Designing a nanobody against an Acidobacteriota toxin

The target is a toxin from Acidobacteriota, possibly a single domain of it: MAKYIITAQAEKDIDEILIYIATDNLDAALVFNNRLTDLFEMLADNTQAGRERPELKEELRSFPEDNYLIFYRLWGGKVAIVRVLYAARDLDELFA

The starting binder is a nanobody, numbered sequentially along its chain: EVQLVESGGGVVQPGGSLRLSCAASGSIYRINLMAWYRQAPGKQRELVALILSAGGTSSADSVKGRFTISRVNAKDTVYLQMNSLRPEDTALYYCYMNVIYSSGSAQYWGQGTLVTVSS

Computed backbone of the complex, before any changes:
């Protein structure tokens, strides 16, 4: 059983970021993907590492990586990656 | 343990086509990224194309319009359709996959399949 789950929306978020990077540099896209994978494993092992975000949604946490924020919550004792978003975005509407 | 098995390489004339395939075996939860690399004699290995779990793709400028990457998730298999082949496409082609397990992730490489484009 996987230690974490990636939601369908988070998979789309990640694909969009990786294609954006890959348009400029394919190798950089692979490096970023590996960093994300390592980070998700770390969050699954350290569920309290991210900043609580109750102003956005109950039980939501975020953790920074580069210019992006990883949003996750606990679901059935496992980490669920719910969004991966550019850090400068207005977030209020996305979690309302 | 995961093993990647490539096939489809061979000798072909300029302008010809080949289809490479690479299948993963073993106990796999998810493959979030699949890619093809190539290495010509005396050159550094280069990324040719990649495909992501939601289906997004990207490819190197040198192969755009000629090579198409695809995947069949039910078979844990990635393909590279190579059209309009040129002598400079001659290389050893390697499959790469980033595989997610319940306890972490790992990166795997195939042994390579040789593509030779010559008259």
């Amino acid at each position: 059983m996987a230690k974490y789950i990636i939601t369908a929306q988070a998979e789309k978020d990640i694909d969009e970021i990786l294609i954006y990077i890959a348009t400029d540099n394919l190798d950089a896209a692979l490096v970023f993907n590996n960093r994300l994978t390592d980070l998700f494993e770390m969050l699954a092992d350290n569920t309290q590492a991210g900043r609580e975000r109750p102003e956005l949604k109950e039980e939501l946490r975020s953790f920074p990586e580069d210019n992006y924020l990883i949003f996750y919550r606990l679901w059935g004792g496992k980490v669920a990656i719910v969004r991966v978003l550019y850090a400068a975005r207005d977030l209020d509407e996305l979690f309302a | 343990e995961v093993q990647l098995v490539e096939s489809g390489g061979g000798v072909v004339q300029p302008g010809g086509s080949l289809r490479l395939s690479c299948a993963a075996s073993g106990s796999i939860y998810r493959i979030n990224l699949m890619a093809w690399y190539r290495q010509a004699p005396g050159k550094q290995r280069e990324l040719v194309a990649l495909i992501l779990s939601a289906g997004g793709t990207s490819s190197a400028d040198s192969v755009k319009g000629r090579f198409t990457i695809s995947r069949v998730n039910a078979k844990d298999t990635v393909y590279l359709q190579m059209n309009s082949l040129r002598p400079e496409d001659t290389a050893l082609y390697y499959c790469y996959m980033n595989v997610i397990y319940s306890s972490g992730s790992a990166q795997y490489w195939g042994q390579g399949t040789l593509v030779t484009v010559s008259s």

All structures and binding effects here are computed predictions, and experiments might show something different.

What happens when the binder's CDR3 loses a hydroxyl through S102G? Predicted binding is essentially unchanged, so the starting design stays the baseline. Serine touches the target's M1 and A2 and hydrogen-bonds to the M1 backbone, while glycine keeps only a backbone-to-backbone hydrogen bond with target K3. The serine side chain appears dispensable.

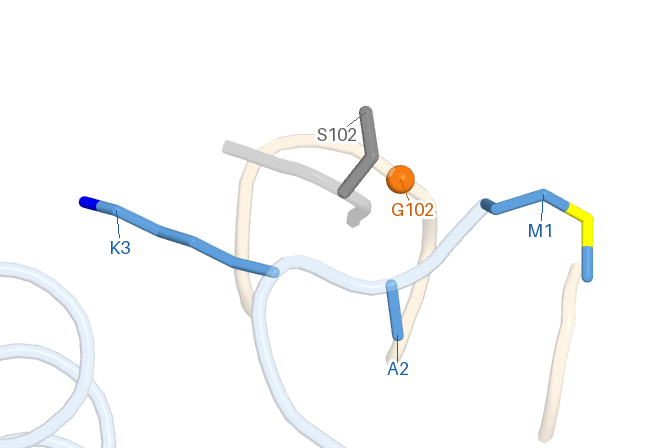
S102G is shown beside target M1, A2 and K3, with the old side chain gray, the new one orange and target residues blue. In every panel, a dashed line is a polar contact in that particular model; the text goes by what most predictions agree on, which may be fewer bonds.

How does the neighboring change Y101L fare? It is predicted to improve binding greatly and becomes the baseline. Tyrosine has no steady target contact, and leucine only grazes the target's A2 and K3. Elsewhere some contacts fade, but binder A54 meets target E11, and binder Y96 reaches target L30 and hydrogen-bonds to N34. The benefit may be indirect, through how CDR3 settles.

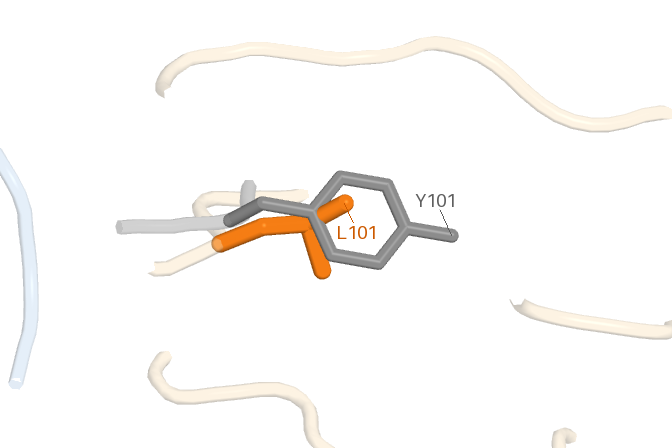
Y101L is shown, with no target residue near enough to draw.

What do R30P and L33K do together in CDR1? The pair is expected to give a much weaker binder and is dropped. Proline touches target A2 but gives up arginine's salt bridge to E11 and contact with I6. Lysine keeps leucine's contact with target N33 while bringing a charge against the hydrophobic L18. Either change could be costly, and this trial cannot separate them.

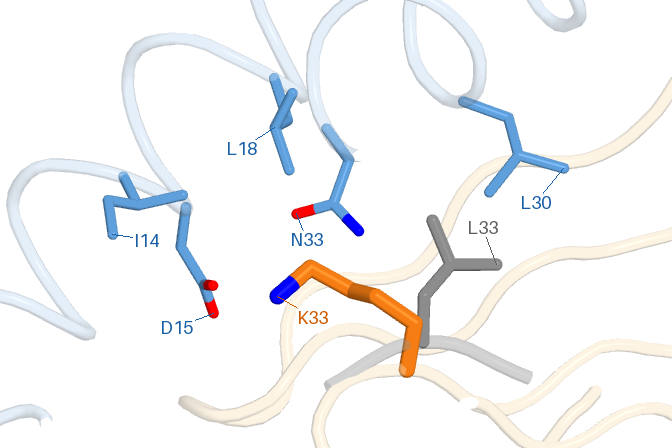
L33K is shown among target I14, D15, L18, L30 and N33.

Does an aromatic ring suit CDR3 in the form of L101F? It is predicted to impair binding sharply, so leucine stays. Both residues only brush the target's A2 and K3, but contacts shift elsewhere, and binder N98 and S105 lose their hydrogen bonds to target N34 and Y4. Since tyrosine also trails leucine, a ring here may fit the loop poorly.

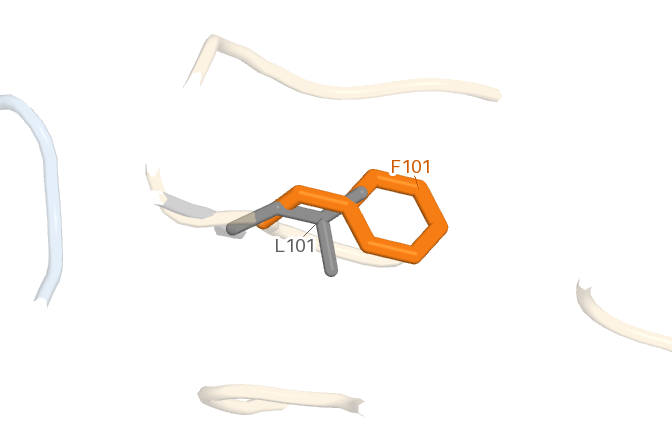
L101F is shown, with no target residue within drawing range.

What about N98F combined with S102G, both in CDR3? A far weaker binder is expected, and neither is kept. Asparagine hydrogen-bonds to the target's N34 and T37, whereas phenylalanine can only rest against T37. Position 102 stays in faint contact. S102G was neutral on the starting design, so suspicion falls on N98F, though it is not tested alone.

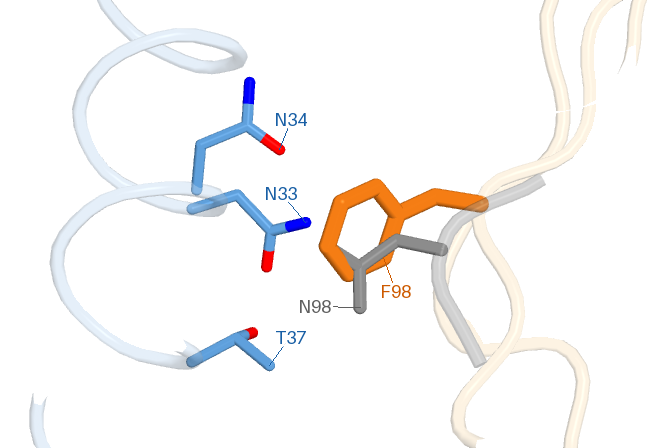
N98F is shown with target N33, N34 and T37.

How does a long, charged side chain do in S102R? The change is predicted to impair binding and is set aside. Arginine, like serine, merely skims the target's M1 and K3, and binder N98 loses its hydrogen bond to target T37. A positive charge near K3 may be unwelcome.

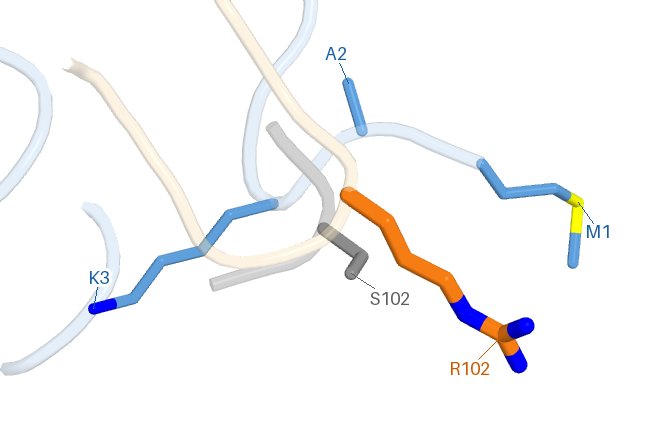
S102R is shown next to target M1, A2 and K3.

In CDR2, what comes of S58M? This design is expected to be a weaker binder, and the baseline stands. Methionine lies against the target's A22 and L26, which serine hardly reaches, but the bond from binder N98 to target T37 disappears again. Added bulk may nudge the nanobody away from its other contacts.

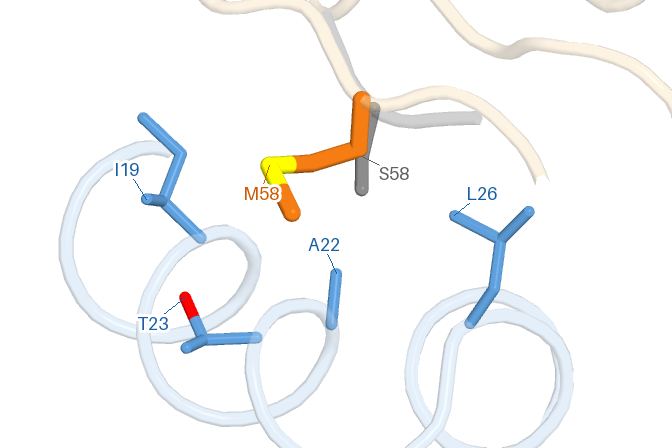
S58M is shown near target I19, A22, T23 and L26.

What if CDR2 takes on a charge through L50K? Predicted binding is severely impaired, so the change is discarded. Leucine sits against target L26, while the lysine variant yields no reliable bound arrangement. Burying a charge on a hydrophobic patch is a plausible cause, but the new contacts are uncertain.

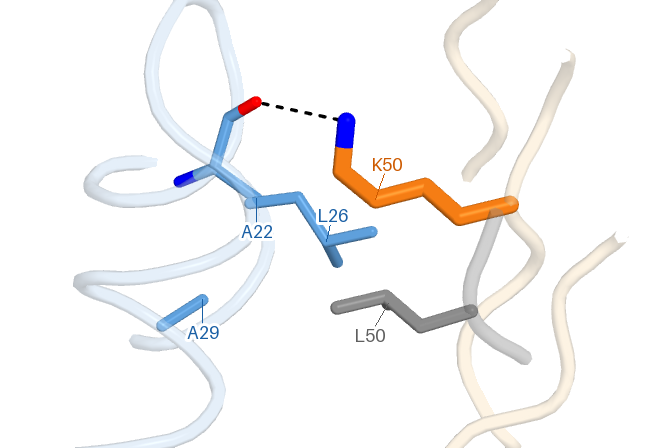
L50K is shown with target A22, L26 and A29.

Does one extra methyl group matter in the CDR3 change S105T? It is predicted to improve binding and joins the baseline. Threonine keeps serine's hydrogen bond to target Y4 and its backbone bond to E41, and adds contact with target T37. The methyl probably fills a little space while the hydroxyl keeps its job.

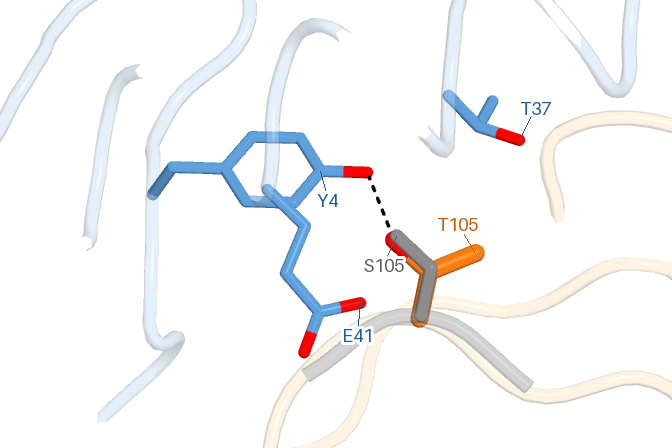
S105T is shown among target Y4, T37 and E41.

What follows from enlarging a CDR1 residue with A35L? The result is expected to be a much weaker binder, so alanine remains. Leucine presses against target L30, which alanine only grazes, but the binder's framework residue Y37 loses its own contact with L30. The larger side chain seems to crowd an occupied patch.

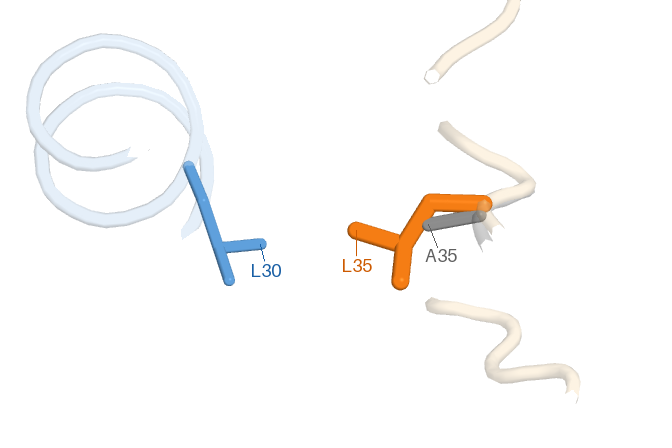
A35L is shown beside target L30.

How does Y29M, also in CDR1, turn out? It is predicted to impair binding heavily and is not kept. Methionine adds target M1 to tyrosine's contact with A2, yet binder N98 loses its bond to target T37 and binder I100 leaves target I6. The rigid ring may help organize the surrounding loops.

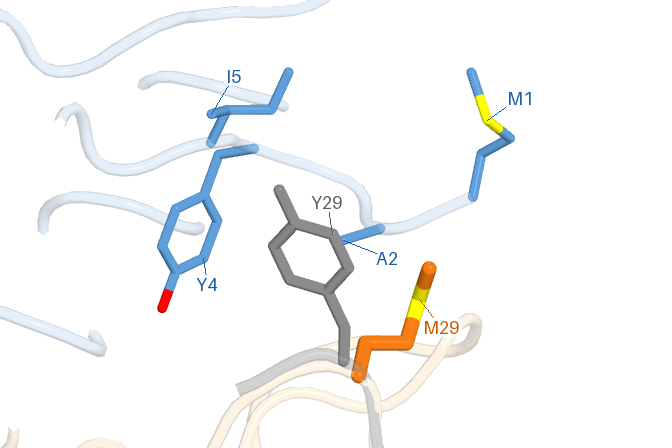
Y29M is shown with target M1, A2, Y4 and I5.

What is the effect of S58A in CDR2 together with A106G in CDR3? The pair is expected to make a stronger binder, and both enter the baseline. Alanine at 58 lightly touches the target's A22 and L26, as serine does, and also I19. Position 106 has no steady target contact before or after, while binder N98 now nestles against target T37. A small nonpolar residue may suit 58, or glycine may relax CDR3, but neither change can claim the credit alone.

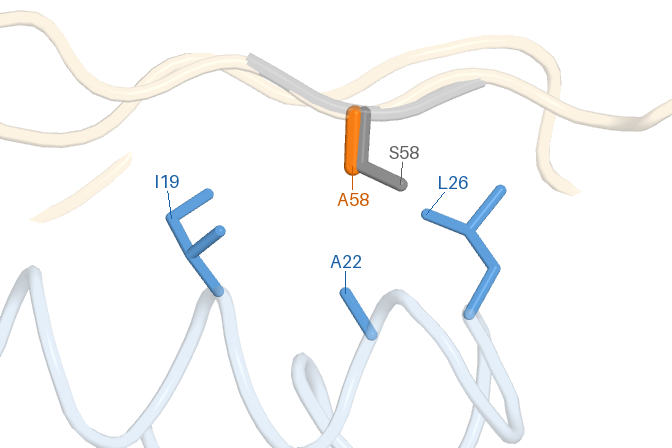
S58A is shown near target I19, A22 and L26.

Back in CDR1, how does L33F perform? It is predicted to impair binding greatly, and leucine is retained. The ring adds target L30 to leucine's contact with N33, but binder Y96 and N98 lose hydrogen bonds to target N34 and T37, respectively, and binder N32 parts from T37. Its bulk probably disturbs this polar network.

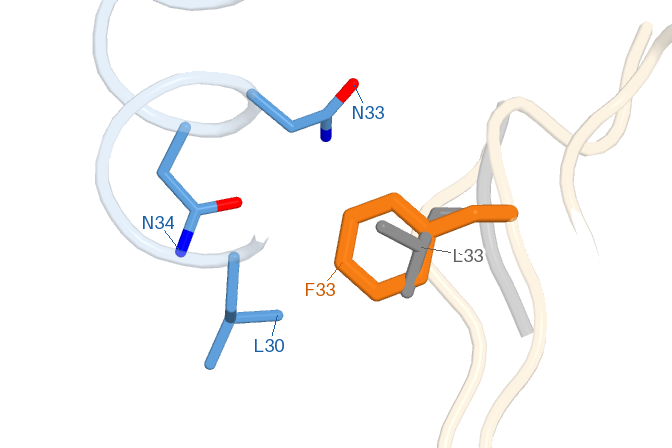
L33F is shown with target L30, N33 and N34.

What does trimming the next binder residue with M34A do? A stronger binder is expected, and this becomes the baseline. Neither side chain contacts the target steadily. Binder N32 gains a hydrogen bond to target Y4, the S53 backbone bonds to target D15, and A54 reaches target K12. Meanwhile binder R30 leaves target I6, and S53 loses its bond to target E11. The effect is presumably indirect, through repositioned loops.

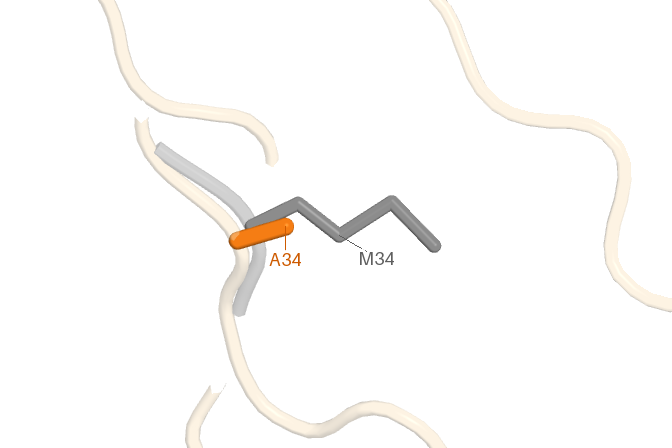
M34A is shown, with no target residue close enough to appear.

Where do Y29E and L33M lead when made together in CDR1? They are predicted to impair binding markedly and are dropped. Glutamate still touches the target's M1 and A2, with its hydrogen bond moving from the M1 backbone to that of A2. Methionine, like leucine, contacts target L30 and N33. Despite new bonds elsewhere, binder N32, I100 and L101 lose their links to target Y4, I6 and K3, respectively. Losing the ring at 29 would fit the Y29M result, but L33M may contribute.

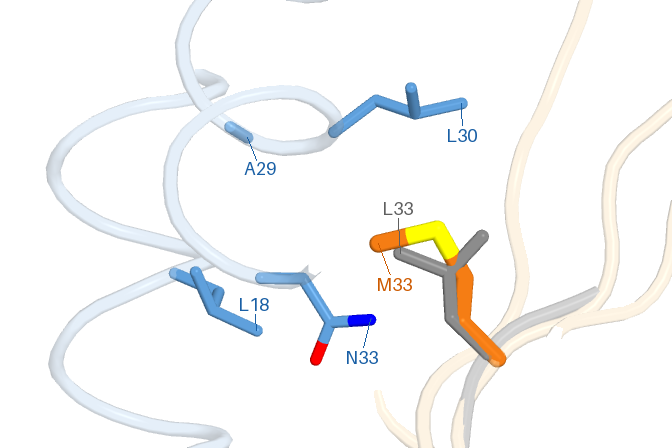
L33M is shown among target L18, A29, L30 and N33.

And how does S103V fare in CDR3? Predicted binding stays about level, and the baseline is unchanged. Serine and valine both only brush the target's K3 and E41, so this position seems to contribute little.

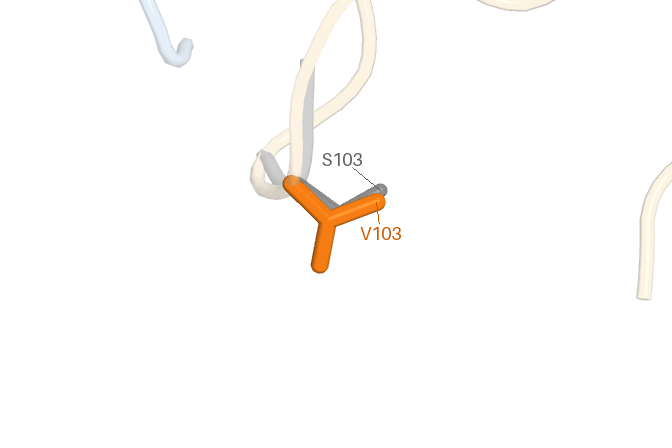
S103V is shown, with no target residue near enough to include.

The best design carries M34A, S58A, Y101L, S105T and A106G. It is expected to be a far stronger binder than the start, and its interface is predicted with confidence: EVQLVESGGGVVQPGGSLRLSCAASGSIYRINLAAWYRQAPGKQRELVALILSAGGTASADSVKGRFTISRVNAKDTVYLQMNSLRPEDTALYYCYMNVILSSGTGQYWGQGTLVTVSS

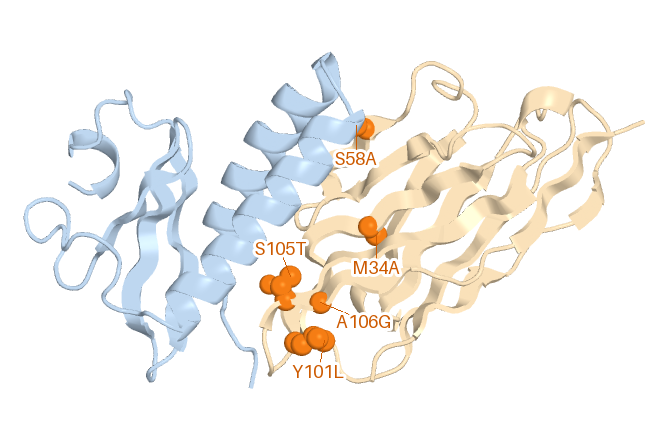
The final complex is shown with the target pale blue, the binder pale orange and side chains that differ from the start as orange spheres.

What does this target want from a binder? The predictions favor hydrophobic cover for its L18, I19, L26 and L30, supplied by binder L33, Y37, L47, L50 and L52. Beside that patch, binder R30 pairs with target E11, and the backbone of binder residues 53 to 56 hydrogen-bonds to target D15. The target's N34 and T37 suit polar partners, namely binder Y96 and N98, with threonine at 105 linking target Y4, T37 and E41. At the target's N-terminus, the favored binder residues are tyrosine at 29, isoleucine at 100 and leucine at 101, whose backbone bonds to target K3.

The predictions also favor small residues at binder positions 34, 35 and 58. They argue against lysine at 50, arginine at 102, and aromatic rings at 33 or 101. Extra bulk that gains a local contact while costing the hydrogen bond from binder N98 to target T37 is repeatedly a poor trade in these models.